# Side-chain replacements in a minibinder against a Pop8-like protein from Caridea

A helical phenylalanine, with leucines beside it and basic side chains nearby, marks the binding site on the target, the Ribonucleases P/MRP subunit Pop8-like domain-containing protein from Caridea. The starting design was a 91-residue minibinder. All structures and binding outcomes here were predicted rather than measured.

Target sequence: MKELECRNWYMRVVMEYDQKILPCSMTASLVKFFMKSAITTLFGEISSAFPLDILKFDEESKEVIIRVPKDNYAKVRAALTLCSATMLEGAIIPIIYTVEQASSCLISLDGPQKQLA

Starting binder: QNPIFAGWDDKKIAKRQIKKIKDLLKELKEGPASEEDEAEILKFVEKAIEFLIKANFKKPKKVAEKAKSLEEQIDKHAAVLDKIEKELAQQ

Here is the predicted structure of the unmutated complex.
Amino acid sequence: MKELECRNWYMRVVMEYDQKILPCSMTASLVKFFMKSAITTLFGEISSAFPLDILKFDEESKEVIIRVPKDNYAKVRAALTLCSATMLEGAIIPIIYTVEQASSCLISLDGPQKQLA
Amino acid sequence: QNPIFAGWDDKKIAKRQIKKIKDLLKELKEGPASEEDEAEILKFVEKAIEFLIKANFKKPKKVAEKAKSLEEQIDKHAAVLDKIEKELAQQ
């Protein structure tokens, strides 16, 4: 494949947060909201207007696999790297993200979680 | 003042954030980012470095060096982060 066009980038992200501070259980929808909020905080609402997909969320390990468009990947990576807190309902919620792996190809992500849809 | 760097005054967190920012900089050099996005991201990397210095050291340290290109700016930020990381290890 000389000109394989990768439309998406995939990221395996580990989150650190205190569940007791949250007003509700962490869900895939809430993870997506927090990540979009981090992007908005750094780069504005226009920069967060794209599809961010949660492909897998393991509540116990707090590990998530996300998919983002290629054009938005750099700002997503930057927001998750630099942002250590997010606002929810007027409260500051400390969340630290660690991007463990990132790839334009899902099968390149290491570990036992490589079998994703 | 700015909550995005919350907790970076803790030495353990600061060391982790430095490592993460160095990884981000490596991705910027090798990844798919446009020049416009790189420039915007690097502005926040500079702010993060300024915060790390202010929050973890009582004596001022210089962050900014003039850079003619985005790639040169990335390299200079990575070098400053290396220095900060070494100094934190000595505390």
């Amino acid at each position: 494949m000389k000109e394989l066009e990768c439309r998406n980038w995939y990221m395996r992200v580990v989150m650190e947060y205190d569940q007791k501070i949250l007003p509700c259980s962490m869900t895939a929808s809430l993870v997506k909201f927090f990540m979009k909020s981090a992007i908005t905080t750094l780069f504005g609402e226009i920069s967060s207007a794209f599809p961010l997909d949660i492909l897998k969320f393991d509540e116990e390990s707090k590990e998530v696999i996300i998919r983002v468009p290629k054009d938005n990947y750099a700002k997503v990576r930057a927001a998750l790297t630099l942002c250590s807190a997010t606002m929810l309902e007027g409260a500051i919620i400390p969340i630290i993200y660690t991007v463990e792996q990132a790839s334009s190809c899902l099968i390149s992500l290491d570990g036992p979680q490589k079998q994703l849809a | 003042q700015n909550p995005i760097f919350a907790g970076w005054d803790d030495k353990k967190i600061a060391k982790r954030q430095i490592k993460k920012i160095k990884d981000l900089l490596k991705e910027l050099k090798e990844g798919p980012a446009s020049e416009e996005d790189e420039a915007e991201i690097l502005k926040f990397v500079e702010k993060a470095i300024e915060f790390l210095i202010k929050a973890n050291f009582k004596k001022p340290k210089k962050v900014a060096e003039k850079a003619k290109s985005l790639e040169e700016q990335i390299d200079k930020h990575a070098a400053v982060l290396d220095k900060i990381e070494k100094e934190l290890a000595q505390q």

Each trial was compared with the parent, the best design at that point.

## Trial 1: I4L

Binder loop residue Ile4 lay against target Thr41, Leu42 and Cys83, sharing a backbone hydrogen bond with Ser84. All told, the I4L variant was predicted to bind no differently and was not kept. Leucine preserved these contacts, suggesting that either branching pattern fitted.

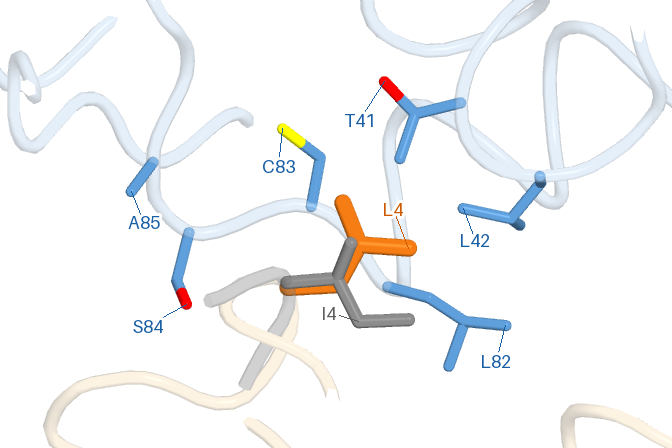
I4L (old side chain gray, new orange) with target Thr41, Leu42, Cys83 and Ser84 (blue). In every panel, a dashed line is a polar contact in that particular model; the text goes by what most predictions agree on, which may be fewer bonds.

## Trial 2: K20I

Lys20, in binder helix 1, touched target Thr81 and hydrogen-bonded to the Tyr97 backbone. With K20I, the modelled association seemed to hold, and the parent stayed. Isoleucine kept only the Thr81 contact, so the hydrogen bond appeared dispensable.

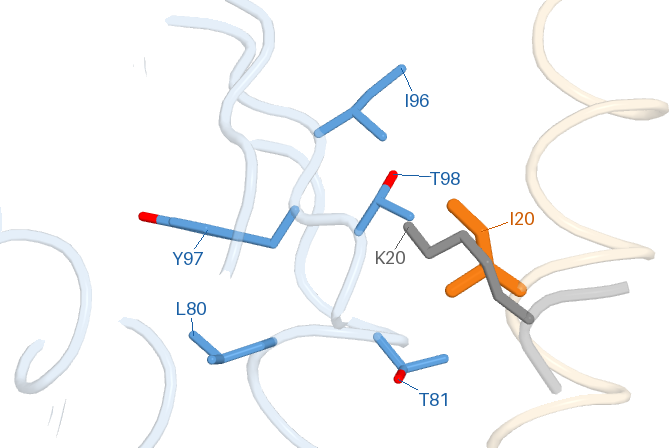
K20I with target Thr81 and Tyr97.

## Trial 3: F44L

Phe44, in binder helix 2, rested on target Leu42 and Phe43. Predicted binding with F44L held, leaving the parent unchanged. Leucine reached both partners, apparently supplying enough nonpolar surface in this background.

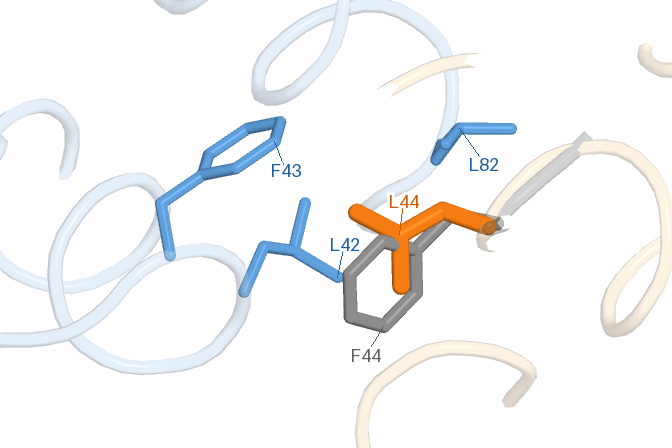
F44L with target Leu42 and Phe43.

## Trial 4: D23T

Asp23, in binder helix 1, only grazed target Arg77. The D23T variant was computed to bind about as well and was set aside. Threonine was equally peripheral, which may explain why removing the charge mattered little.

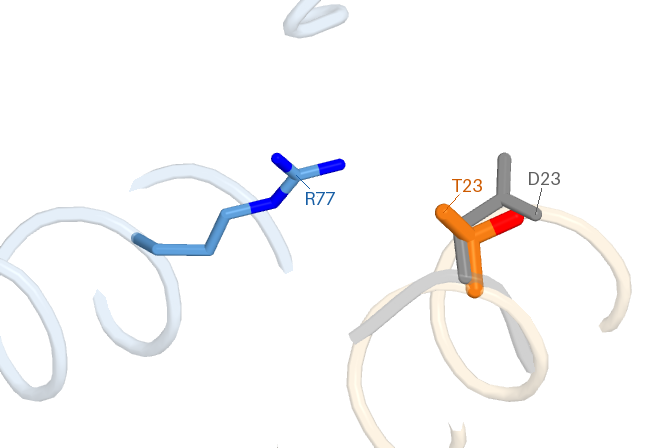
D23T with target Arg77.

## Trial 5: Q17R

Gln17, in binder helix 1, hydrogen-bonded to the target Thr81 backbone. With Q17R, the predicted association deteriorated, and the parent stayed. Arginine lay against target Ser84 instead, while binder Ile13 and Lys20 lost packing contacts. Another long, positive side chain near binder Arg16 and Lys20 may have unsettled this face.

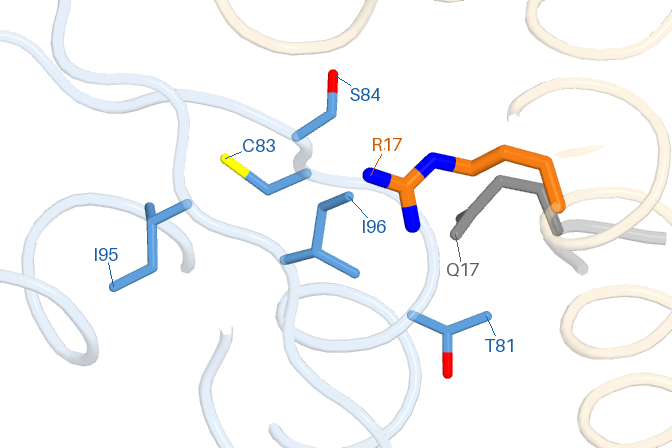
Q17R with target Thr81 and Ser84.

## Trial 6: L24Y+D37N+A48L

Leu24, in binder helix 1, nestled among target Arg77, Ala78, Thr81 and Leu82. In helix 2, Asp37 formed a salt bridge with target Lys75, and Ala48 grazed target Leu82. Predicted binding with L24Y+D37N+A48L worsened sharply, and none was kept. Tyr24 lost the Leu82 contact, Asn37 touched Lys75 without pairing charges, and Leu48 remained marginal. A partly buried hydroxyl, the missing salt bridge or crowding by leucine could each have contributed.

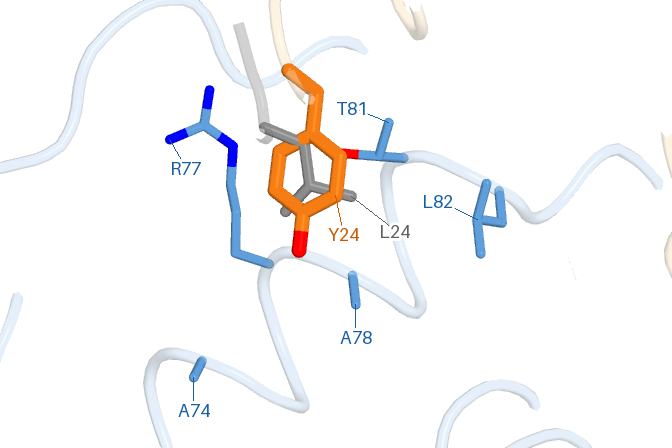
L24Y with target Arg77, Ala78, Thr81 and Leu82.

## Trial 7: I41M

Ile41, in binder helix 2, fitted against target Phe43, Ala74, Lys75 and Ala78. Overall, the I41M variant was predicted to bind more weakly and was dropped. Methionine touched only target Ala74 and Arg77, suggesting that a flexible, unbranched chain filled this spot less well.

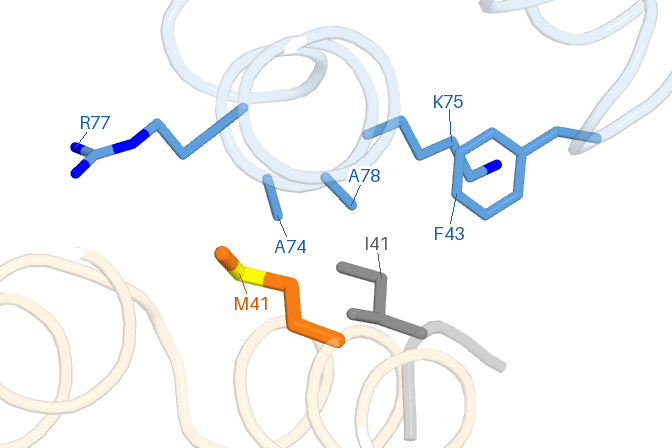
I41M with target Phe43, Ala74, Arg77 and Ala78.

## Trial 8: I4S+R16K+L24Q

Binder Ile4 and Leu24 covered patches around target Leu42 and Ala78, respectively, while Arg16 in helix 1 paired with target Glu16. With I4S+R16K+L24Q, the modelled association deteriorated greatly, and the parent stayed. The binder shifted: Ser4 lost the contacts of Ile4, and Gln24 engaged only target Arg77, although Lys16 kept the salt bridge. Making two hydrophobic positions polar was the likely cause, but no replacement was isolated.

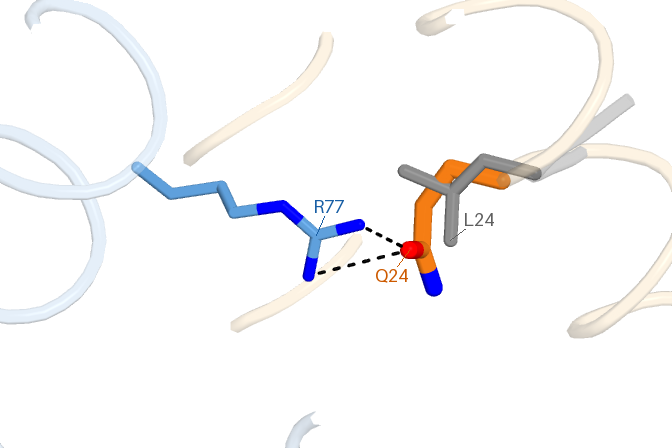
L24Q with target Arg77, the old binder superimposed on the new pose.

## Trial 9: I21R+P32Y+I41V

Ile21, in binder helix 1, touched target Leu82; binder loop residue Pro32 met target Trp9, Lys70 and Tyr73; and binder Ile41 adjoined target Phe43 and Ala78, among others. Computed binding with I21R+P32Y+I41V worsened greatly, and the set was discarded. Arg21 brought charge against Leu82, Tyr32 touched only target Tyr73 and Ala74, and the shorter Val41 lost target Ala74 and Lys75. Any of these might have spoiled the fit.

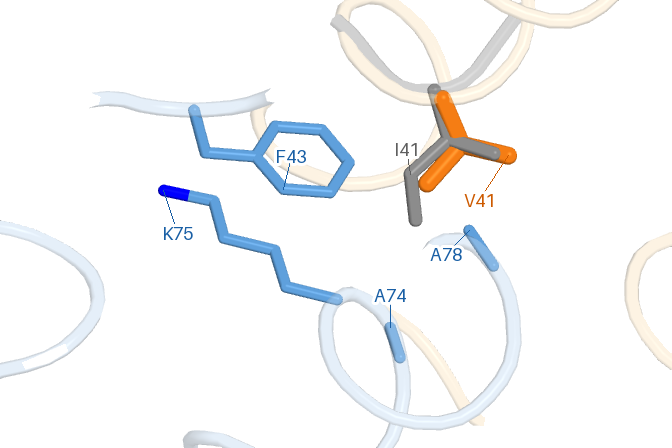
I41V with target Phe43, Ala74, Lys75 and Ala78.

## Trial 10: L24F

Binder Leu24 contacted target Arg77, Ala78, Thr81 and Leu82. All told, the L24F variant was predicted to bind no differently and was not adopted. Phenylalanine kept all but Leu82, as tyrosine had, so a ring here was unlikely by itself to explain trial 6.

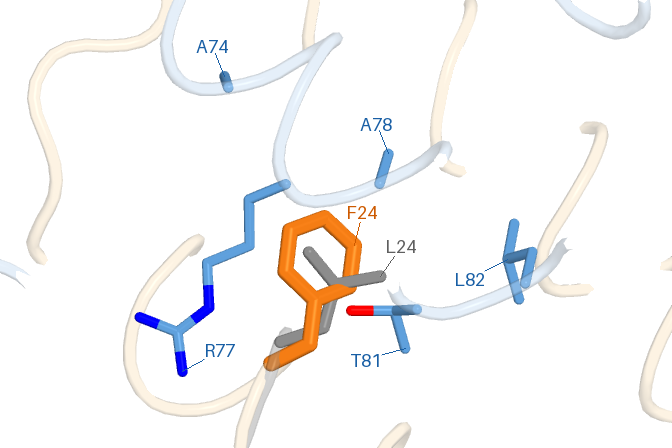
L24F with target Arg77, Ala78, Thr81 and Leu82.

## Trial 11: E27D

Glu27, in binder helix 1, lay against target Tyr73 and Arg77, forming a hydrogen bond and a salt bridge, respectively. With E27D, the predicted association improved, and this variant became the parent. Aspartate made the same contacts, so these did not explain the gain. A shorter chain may sacrifice less flexibility when its carboxylate is held in place.

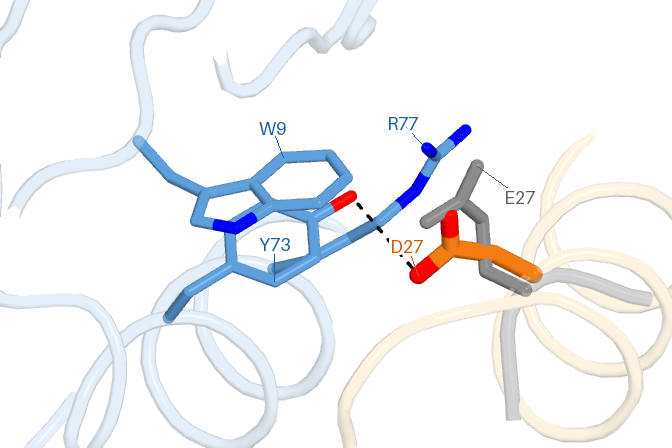
E27D with target Trp9, Tyr73 and Arg77.

## Trial 12: I4L

In the new parent, Ile4 touched target Thr41 and Leu42 and shared a backbone hydrogen bond with Ser84. Modelled binding with I4L again held, and isoleucine stayed. Leucine traded target Thr41 for Cys83 while keeping the other contacts, apparently an even exchange.

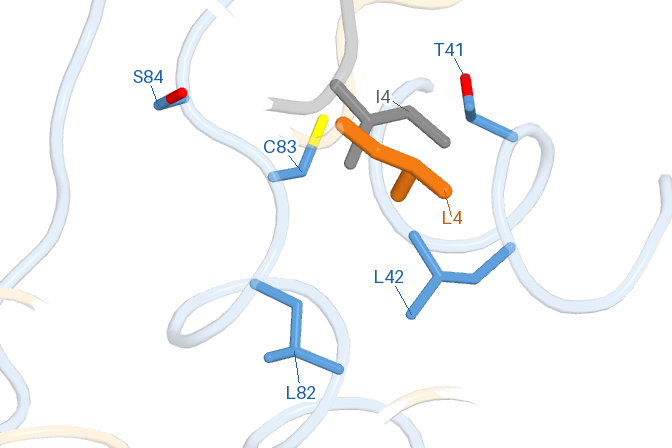
I4L with target Thr41, Leu42, Cys83 and Ser84.

## Trial 13: R16H+Q17M+E40V

Binder Arg16 paired with target Glu16, and binder Gln17 bonded to the target Thr81 backbone. Glu40, in binder helix 2, touched target Phe43 and paired with Lys75. The R16H+Q17M+E40V variant was expected to bind about equally and was not kept. Both salt bridges disappeared and the binder shifted, detaching its Ile4. His16 hydrogen-bonded to target Thr98, Met17 made only glancing contacts, and Val40 stayed on Phe43. New packing, including binder Phe5 on target Ile96, may have offset the losses.

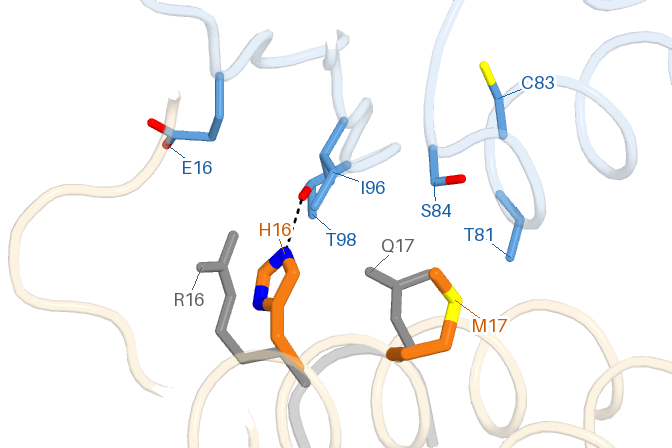
R16H+Q17M with target Glu16, Thr81, Cys83 and Thr98.

## Trial 14: P3Y+Q17M+L24F

Binder loop residue Pro3 skimmed target Ser84, Ala85 and Ile92. Binder Gln17 bonded to the target Thr81 backbone, and binder Leu24 touched target Arg77, Ala78 and Thr81. With P3Y+Q17M+L24F, the computed association improved, and all three entered the parent.

Tyr3 hydrogen-bonded to target Thr41 and spread over Ala85, Thr86, Met87 and Ile92. Met17 exchanged the backbone bond for nonpolar contact with target Ile96, and Phe24 kept leucine's partners. Tyrosine's broad footprint offered a plausible explanation, particularly as L24F alone had been neutral earlier, but the contributions were not separated.

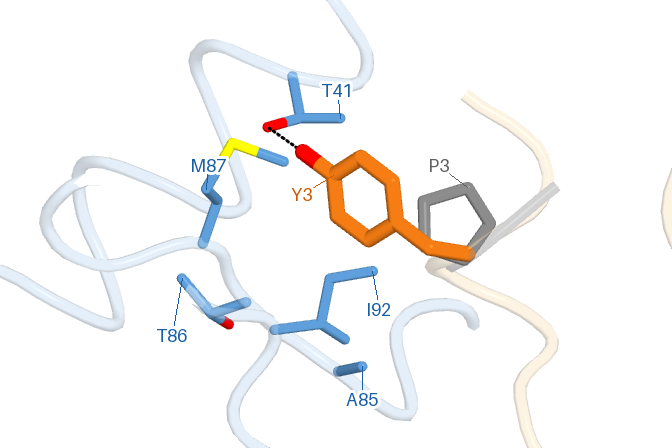
P3Y with target Thr41, Ala85, Thr86, Met87 and Ile92.

## Trial 15: F44L

Binder Phe44 still rested on target Leu42 and Phe43. Predicted binding with F44L worsened, and phenylalanine stayed. Leucine kept both partners, leaving the difference from trial 3 unexplained by contacts. The larger ring may have mattered more after the intervening replacements.

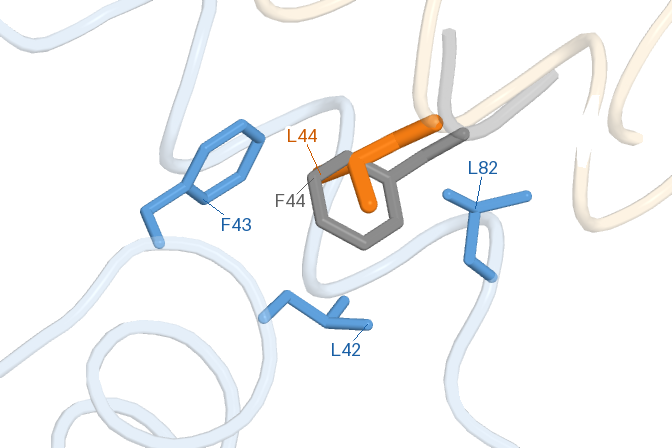
F44L with target Leu42, Phe43 and Leu82.

## Trial 16: Y3H+R16D+E40I

Binder Tyr3 spanned the patch between target Thr41 and Ile92, binder Arg16 engaged target Glu16 and Thr98, and binder Glu40 met target Phe43 and Lys75. Overall, the Y3H+R16D+E40I variant was predicted to bind more weakly and was dropped. His3 retained only target Ala85 and Ile92, Asp16 had no stable partner, and Ile40 kept only Phe43. The smaller ring, the lost salt bridges or repulsion from target Glu16 could have been responsible.

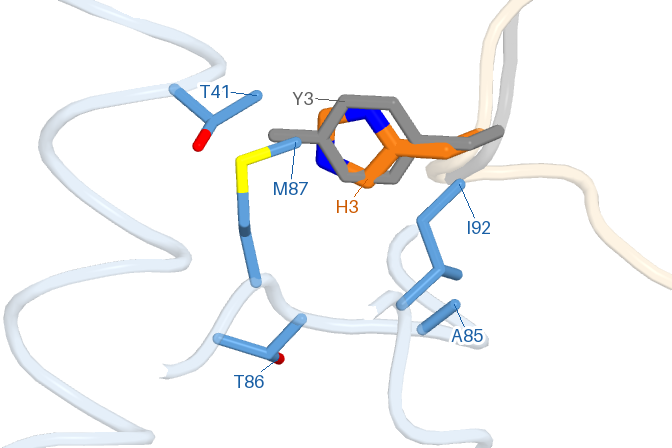
Y3H with target Thr41, Ala85, Met87 and Ile92.

## Trial 17: K20L

Binder Lys20 lay against target Thr81 and hydrogen-bonded to its backbone and that of Tyr97. With K20L, the modelled association seemed to hold, and the parent stayed. Leucine leaned on target Thr98 instead, again suggesting that nonpolar contact could stand in for lysine's hydrogen bonds.

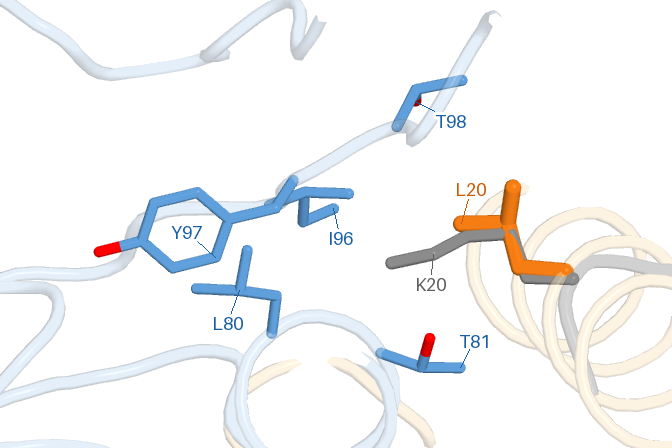
K20L with target Thr81, Tyr97 and Thr98.

## The resulting design: P3Y+Q17M+L24F+E27D

The best design came from trial 14 and carried E27D from trial 11. It was predicted to bind far better than the starting binder, through a confidently modelled interface.

Final binder: QNYIFAGWDDKKIAKRMIKKIKDFLKDLKEGPASEEDEAEILKFVEKAIEFLIKANFKKPKKVAEKAKSLEEQIDKHAAVLDKIEKELAQQ

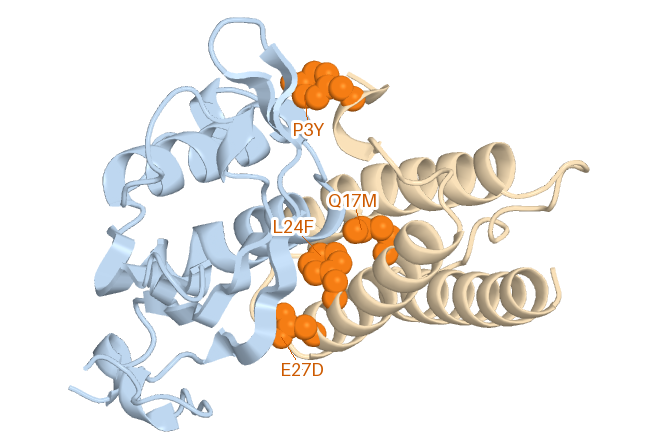
The final complex, with the target pale blue, the binder pale orange and the P3Y+Q17M+L24F+E27D side chains as orange spheres.

## What the predictions favored

The predictions favored a hydrophobic center on the binder: isoleucine at 41 and phenylalanine at 44 against target Phe43, leucine or phenylalanine at 24 over target Ala78, and Ile21 and Trp8 on target Leu82. Charge pairs surrounded it. The clearest preference was for aspartate over glutamate at binder position 27, facing target Tyr73 and Arg77. Binder Asp37 and Glu40 paired with target Lys75, and binder Arg16 with target Glu16, although none was tested alone.

In the binder loop, position 4 accepted isoleucine or leucine, with its backbone bonded to target Ser84. Tyrosine at 3 and methionine at 17 were favored as part of a combination, and positions 20 and 23 tolerated loss of charge.

The replacements to avoid were arginine at 17, methionine at 41 and, in the final background, leucine at 44. Combined replacements also argued, less directly, against polar or charged side chains at binder positions 4, 21 and 24, and against an acid opposite target Glu16.